One tryptophan set the character of this site: a broad, greasy ring on the target's surface, ready to meet greasy side chains from a partner. It belonged to a bacterial peptidyl-prolyl cis-trans isomerase from Bacteroidota, an enzyme class that helps proteins fold by flipping the bond before proline. The partner was a 90-residue minibinder built mostly of helices. Every structure here was modelled, and every effect on binding was computed from the modelled interface, not measured at the bench.

Target: MRNHHTPPRTLPALRGSAVKKTSSRRVVVFLLLFLSLSACQQNQDPNKPRIQIQTSKGDIEIELYPQQAPQTVAAFLSYIDSGYYYNSNFYRALTMDNQPSNAPKTELIQGGIWKTNNKLAVRIPGIPHENTAQTNILHDEGVISLARAEPGTAGTEFFICLSKQPGLDLGGENVPDKQGYATFGKVVKGMGVVRKISRQNESDQYFSPPVAIYNIVRK

Starting binder: MLRKLFKRFLGPEYDEKEDVYEEKYQRIAELFKKYVNSDDDEDFTEEDEEELDDLLDEFRDDFPDFFEFLDNSFENGPINELDLIKLFLS

Here is the predicted structure of the unmutated complex.
């Protein structure tokens, strides 16, 4: 959230600097600008906050579910509020074409700060694990989830599912410990951007170059 | 936490290699801690990087079934090298 600023709109509206006739017009324009800025504030459900991932390929808007995944959402929002995702990237895609054919395949794009600030990524404390039975959010198309080594080690690194991924749910075979990954939101706008990212040039699953994330912000 | 994972996959073999496993495990973890805690590149030297690479190669040679499992997990899921570092440090 460090790079959003809609400072007050400057107009030739100069507080009453002209005669009352022009001041009256300037007051109305200022009020409309303030009302417009207030009206541009999203009327989002406060129980389902939205965030925007701003990438070189376009914007992705994600709805988060803090009532279902309270610790995961709180941590993710804290990373956003701390500015950790500024100039980060999507660095990896798993697609049907870049995985061994003899194993269950997954389809996702993965991002975070591994390529830009791996020391911070390692130092951040792990998040208590909230599995898909606890969240009641299965790994469906557009679901956002956290990467991790074992339960309780998830941090800044996240992925977005390109299709239904039951192997990533609790008990699924694509998770070494079968404890699932922590789901916490879903793409509500920009799934086309997610798919466009998944088709960028990669070598051995890693984008070359990484797809820039300019920032992740609250909406 | 990596010890619990190794014990699951190795069982009695873990106990037989305990001294080798702990020695390499401790040193790898120390080098990762040094890397993470360094304020600049000069604090983690080229010699440190070479030692870490050598130890990781030996660790892979010592536990081939575990690393085959990890490699398969890396190729078909969102786990990656960052997660391995975090396992050594947790």
């Amino acid at each position: 959230m460090r790079n959003h600023h809609t400072p007050p709109r400057t107009l030739p509206a100069l507080r009453g600097s002209a005669v009352k006739k022009t001041s009256s017009r300037r007051v109305v324009v200022f009020l409309l600008l303030f009302l417009s800025l207030s009206a541009c504030q999203q009327n989002q459900d406060p129980n389902k906050p939205r965030i925007q991932i701003q990438t070189s390929k376009g914007d992705i808007e994600i709805e988060l579910y803090p009532q279902q995944a309270p610790q995961t959402v709180a941590a993710f929002l804290s990373y956003i509020d701390s500015g950790y995702y500024y100039n980060s990237n999507f660095y990896r895609a798993l697609t049907m074409d870049n995985q061994p054919s003899n194993a269950p395949k997954t389809e996702l794009i993965q991002g975070g700060i591994w390529k830009t600030n791996n020391k911070l990524a390692v130092r951040i404390p792990g998040i208590p694990h909230e599995n898909t039975a606890q969240t009641n959010i299965l790994h469906d198309e557009g679901v956002i989830s956290l990467a991790r080594a074992e339960p309780g080690t998830a941090g800044t690194e996240f992925f977005i599912c390109l299709s239904k991924q039951p192997g990533l749910d609790l008990g699924g075979e694509n998770v070494p410990d079968k404890q699932g990954y922590a789901t916490f939101g879903k793409v509500v706008k920009g799934m086309g951007v997610v798919r466009k990212i998944s088709r960028q040039n990669e070598s051995d699953q890693y984008f070359s170059p990484p797809v820039a994330i300019y920032n992740i912000v609250r909406k | 936490m990596l010890r619990k994972l190794f014990k699951r996959f190795l069982g009695p073999e873990y106990d037989e290699k305990e001294d080798v496993y702990e020695e390499k495990y401790q040193r790898i973890a120390e080098l990762f801690k040094k890397y993470v805690n360094s304020d600049d590149d000069e604090d983690f030297t080229e010699e440190d990087e070479e030692e870490l690479d050598d130890l990781l190669d030996e660790f892979r040679d010592d536990f081939p079934d575990f690393f085959e499992f990890l490699d398969n997990s890396f190729e078909n899921g969102p786990i990656n090298e960052l997660d391995l570092i975090k396992l050594f440090l947790s």

The tryptophan was the target's W114. In the starting model, the binder's helix 5 lay against it through E81, L82 and I85, while helix 2, helix 4 and the loop after helix 4 gripped the surroundings. Each mutant below was built from the working design, the best version so far, and replaced it only if predicted to bind better.

The first mutant carried two substitutions, N76E and D83Q. At the end of helix 4, the side chain of N76 hydrogen-bonded to the target's Q99 and to the backbone of P104, while its own backbone bonded to T106 and N174. D83, on helix 5, lay against the target's R148 and A149. The predicted verdict for the pair was strongly destabilizing for binding, so the working design stood. The new side chains could not be placed reliably. Perhaps E76 brought a charge where a neutral amide had suited its partners, and Q83 gave up a negative charge beside R148, but the two effects were not separated.

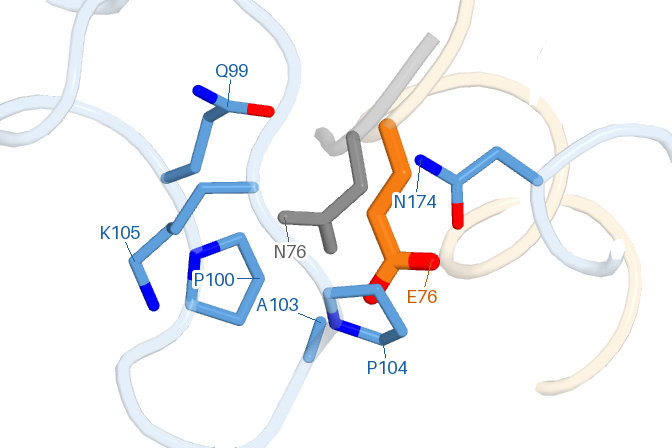
N76E, with the old side chain in gray, the new one in orange and target residues Q99, P100, A103, P104, K105 and N174 in blue. In every panel, a dashed line is a polar contact in that particular model; the discussion ignores those that don't recur across predictions.

The next mutant combined M1Y and V36D. M1, at the binder's start, made only marginal contact with the target's E150. V36, on helix 2, rested on the target's V122 and R123, and its backbone hydrogen-bonded to R123. With both substitutions adopted, the target was predicted to be held much more weakly, and neither was kept. The model gave no dependable position for either new residue. A likely contributor was D36, which put a charge where an oily side chain had met V122.

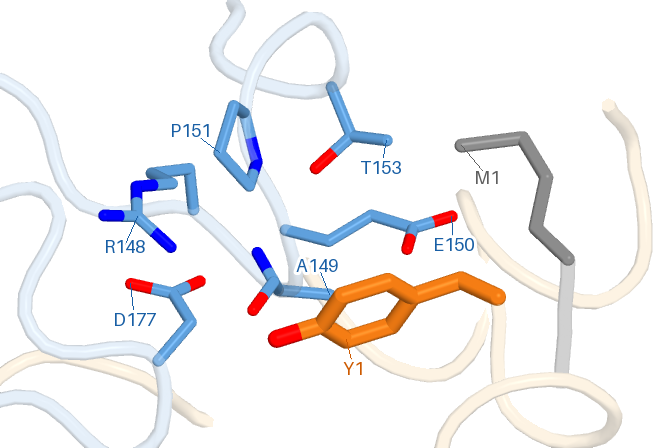
M1Y, laid onto the earlier design's pose, near target residues R148, A149, E150, P151, T153 and D177.

N80Y and L89K came next. N80, in the loop before helix 5, grazed the target's Y91, R92, Q110 and Y206; L89, near the binder's end, grazed V122. Where these two substitutions were made, the binder's predicted affinity slipped badly, and the working design was unchanged. With no trustworthy placement to inspect, the contacts could not explain the fall. The much larger ring at position 80 may have been hard to accommodate, though K89 could equally have mattered.

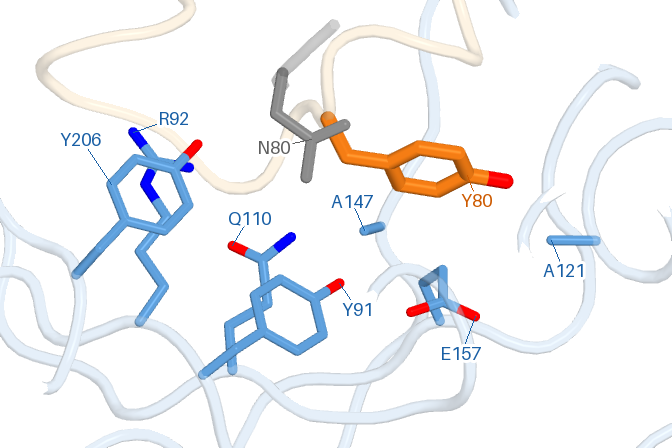
N80Y beside target residues Y91, R92, Q110, A121, A147, E157 and Y206.

Another mutant paired F9Y with L82A. F9, on helix 1, had no steady contact with the target. L82, on helix 5, packed against the target's W114, A121, V122 and E157. The thing to know about this pair is that it was predicted to strengthen the interaction with the target, and both substitutions were carried forward. A82 still touched W114, A121 and V122 but lost E157, while Y9 remained without a steady contact. Elsewhere, L5 gained E150 and S73 gained P176. A smaller residue may have sat more easily against W114, but the pair left the credit undivided.

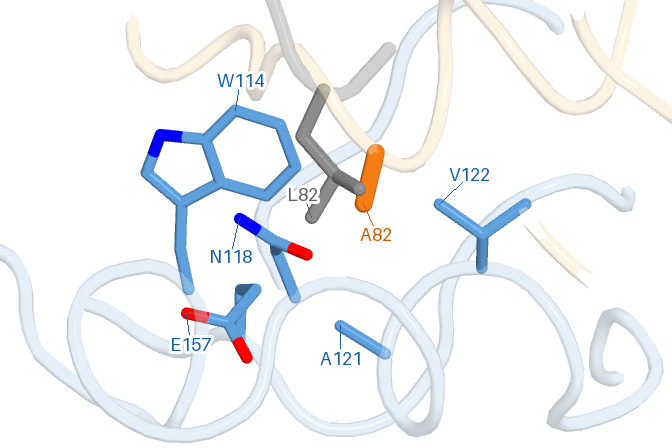
L82A beside target residues W114, N118, A121, V122 and E157.

The E75L mutant changed a residue on helix 4. E75 packed against the target's P100, and its backbone hydrogen-bonded to Q205. Carrying E75L, the complex was predicted to be about as stable as the working design, so E75 was retained. L75 kept both contacts, which fits the flat result: the acidic group had apparently not been doing much, and leucine offered little extra.

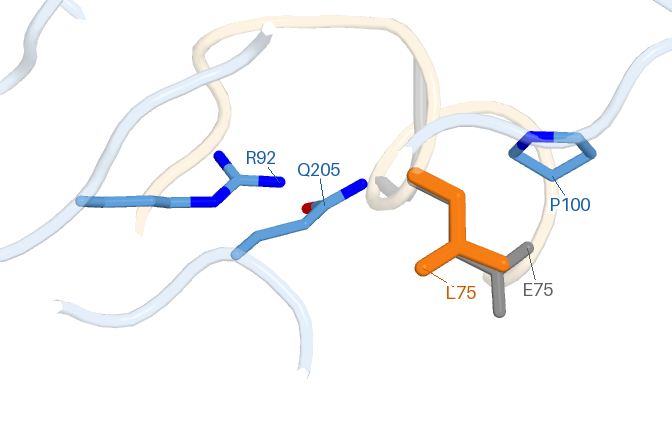
E75L beside target residues R92, P100 and Q205.

E75Y altered the same position, starting again from the glutamate with its P100 contact and backbone bond to Q205. The computed verdict was stabilizing for binding, and Y75 entered the working design. The backbone bond survived, and the tyrosine side chain now packed on the target's R9 and Q205 as well as P100. Its broad aromatic ring probably covered surface that neither glutamate nor leucine had reached.

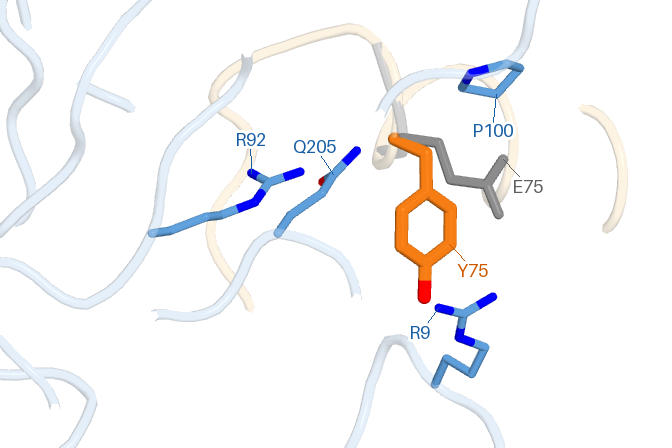
E75Y, with the old binder laid onto the new pose, near target residues R9, R92, P100 and Q205.

D83E followed on helix 5. In the working design, D83 touched the target's R148, A149 and T153. Should D83E be adopted, the model expected the target to be held more weakly, and D83 stayed. E83 kept all three contacts and added A147, yet F74 lost its packing on R92 and E81 its hydrogen bond to Y206. Since the charge was the same, the extra length of glutamate was the likelier problem.

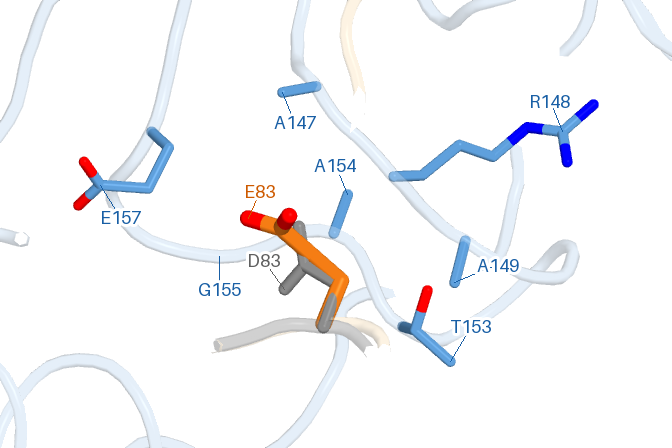
D83E beside target residues A147, R148, A149, T153, A154, G155 and E157.

The next mutant held L56A and D61E, both on helix 3, where neither original residue had a steady contact with the target. Where these substitutions were made, the binder's predicted affinity slipped, and neither was carried forward. The new residues made no steady contact either. The visible losses lay elsewhere: R8 lost its salt bridge with the target's E150, and L5 its packing on the same residue. That may account for part of the drop, but the contacts did not show how helix 3 caused it.

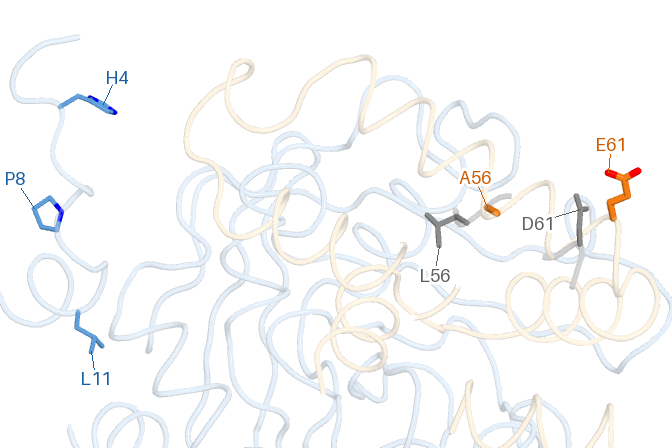
L56A and D61E, with target residues H4, P8 and L11.

Y35A changed helix 2. Y35 hydrogen-bonded to the target's N118 and packed against K119. The thing to know about Y35A is that it was predicted to weaken the interaction with the target greatly, and Y35 was kept. A35 retained only a faint touch on K119. Alanine had neither the ring nor the hydroxyl of tyrosine, so losing both contacts was a plausible cause.

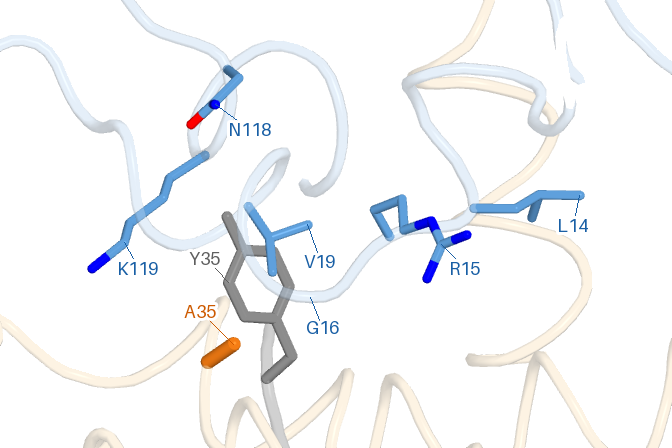
Y35A beside target residues L14, R15, G16, V19, N118 and K119.

E49I fell on helix 3, at a residue with no steady contact with the target. Carrying E49I, the complex was predicted to be less stable than the working design, and E49 remained. I49 made no steady contact either, and the one recorded loss, K86 packing on T153, was distant from the substitution. The contacts did not explain the result.

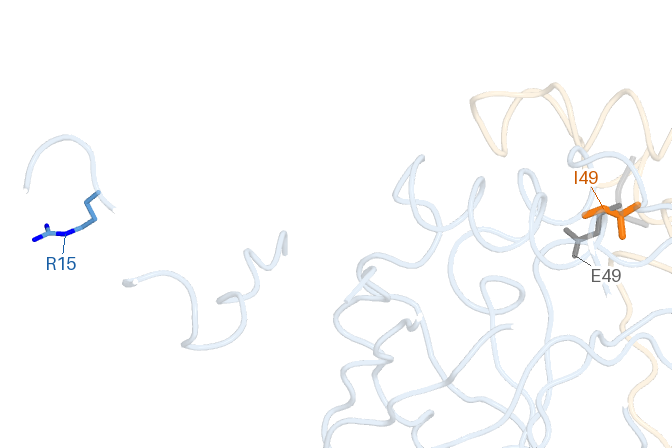
E49I, with target residue R15.

F69W exchanged one aromatic for a larger one on helix 4, where F69 packed against the target's P176. The predicted verdict was destabilizing for binding, so F69 was retained. W69 still packed on P176, and no other contact change stood out. The bulkier ring may have fitted less comfortably, but the contacts alone could not show that.

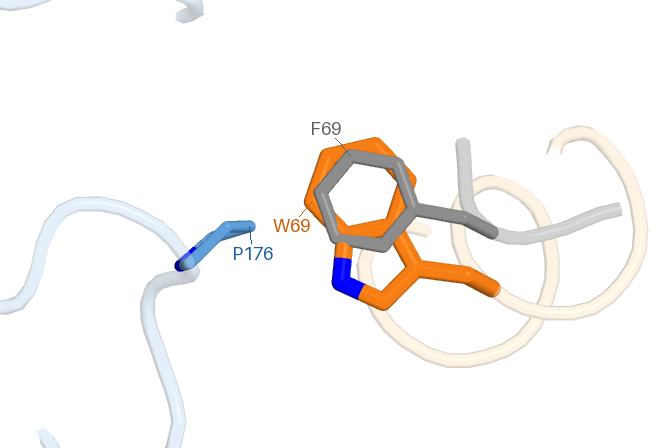
F69W beside target residue P176.

Y35F and D71L arrived together. Y35 still bonded to N118 and packed on K119; D71, on helix 4, had no steady contact with the target. With both adopted, the target was predicted to be held more weakly, and neither was kept. F35 still packed on K119 but, lacking a hydroxyl, lost the hydrogen bond to N118. That loss was a reasonable suspect, although D71L, still without a steady contact, could not be cleared.

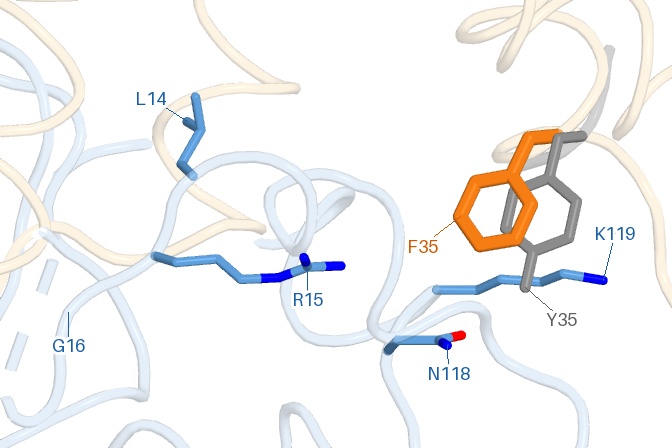
Y35F beside target residues L14, R15, G16, N118 and K119.

Y35W placed another aromatic at this position, in place of the tyrosine that held N118 and K119. Where it was made, the binder's predicted affinity climbed, and W35 joined the working design. The hydrogen bond to N118 was gone, but the indole packed on L14, N118, K119 and V122. Its wider surface probably more than repaid the lost bond, something the smaller phenylalanine ring had not managed in its paired test.

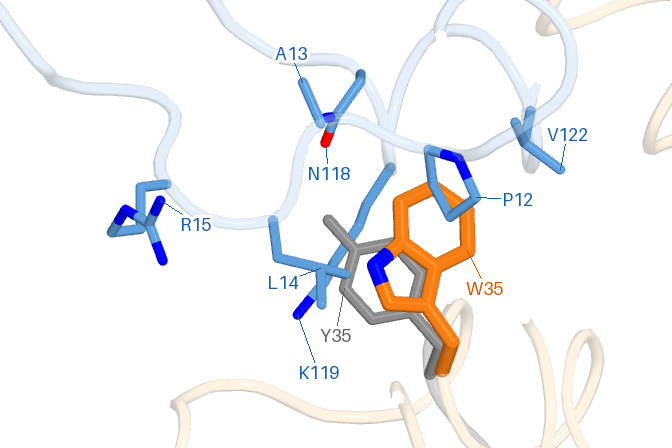
Y35W beside target residues P12, A13, L14, R15, N118, K119 and V122.

P78R and E81R came as a pair. P78, in the loop before helix 5, packed among the target's L108, F159 and Y181, and its backbone bonded to the backbone of R148. E81, on helix 5, packed on W114 and hydrogen-bonded to Y206. The thing to know about this pair is that it was predicted to weaken the interaction with the target severely, and both original residues stayed. Neither arginine could be placed with confidence. A long, charged side chain was probably a poor substitute for proline in that largely greasy pocket, though E81R may have shared the blame.

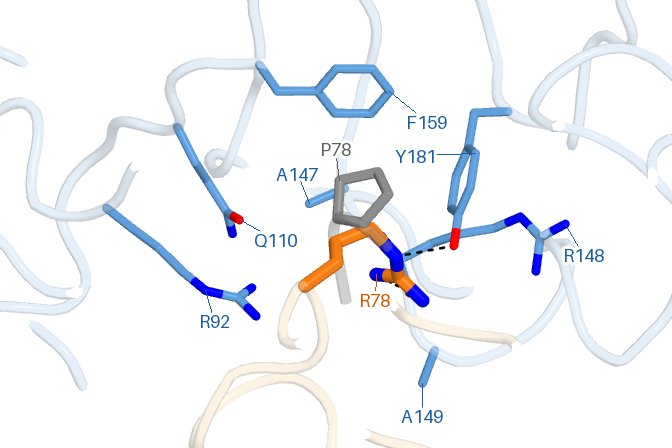
P78R beside target residues R92, Q110, A147, R148, A149, F159 and Y181.

L5R and N76F made up the next mutant. L5, on helix 1, packed on the target's E150. N76 bonded through its side chain to Q99 and the backbone of P104, through its backbone to T106, and also packed on A103. Carrying both, the complex was predicted to be less stable than the working design, and neither was adopted. F76 packed on P100 and A103 but lost all those hydrogen bonds, since its side chain had no polar group to offer. R5 only skimmed E150, and the salt bridge from R8 to E150 disappeared, so the cause may have been shared.

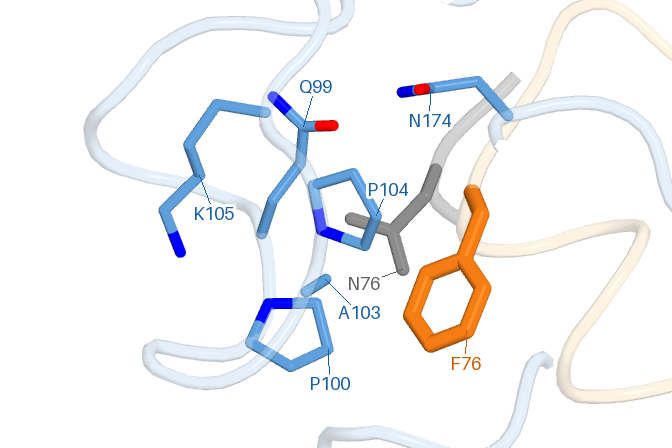
N76F beside target residues Q99, P100, A103, P104, K105 and N174.

The working design at this point was the overall best, and it was predicted to bind far better than the start. It carried F9Y, L82A, E75Y and Y35W.

Final binder: MLRKLFKRYLGPEYDEKEDVYEEKYQRIAELFKKWVNSDDDEDFTEEDEEELDDLLDEFRDDFPDFFEFLDNSFYNGPINEADLIKLFLS

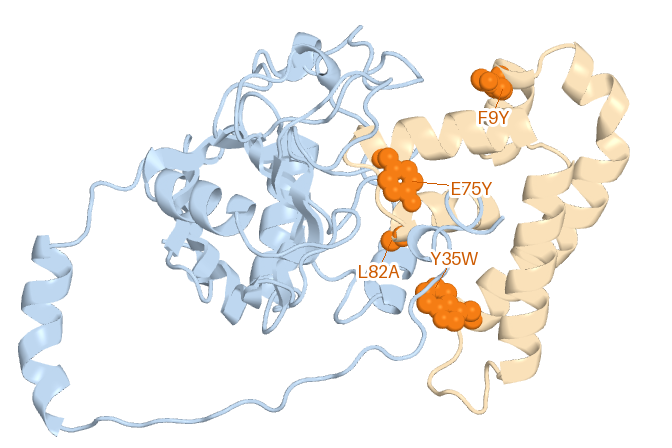
The whole final complex, with the target in pale blue, the binder in pale orange and the side chains that differ from the start as orange spheres.

Taken together, the predictions favored a binder that covered the target's greasy patches with well-sized side chains and kept its polar contacts where they already worked. Position 35 carried much of the helix 2 contact and favored a large aromatic: tryptophan did best, tyrosine served, and alanine cost heavily. Position 75 favored tyrosine, while glutamate and leucine were about equal. Against W114, a small alanine at position 82 was compatible with improvement, though F9Y came with it. At position 83, the short acid aspartate was favored over glutamate near R148; glutamine was tested only in company.

Other lessons were less certain, because substitutions came together. Asparagine at 76, with its network of hydrogen bonds, looked worth keeping, as did the oily V36 and the proline at 78, where charged replacements came with large predicted losses. Phenylalanine at 69 was favored over tryptophan, a reminder that a bigger ring was not always better. Finally, E49I was predicted to hurt without touching the target, so residues away from the interface also deserved caution.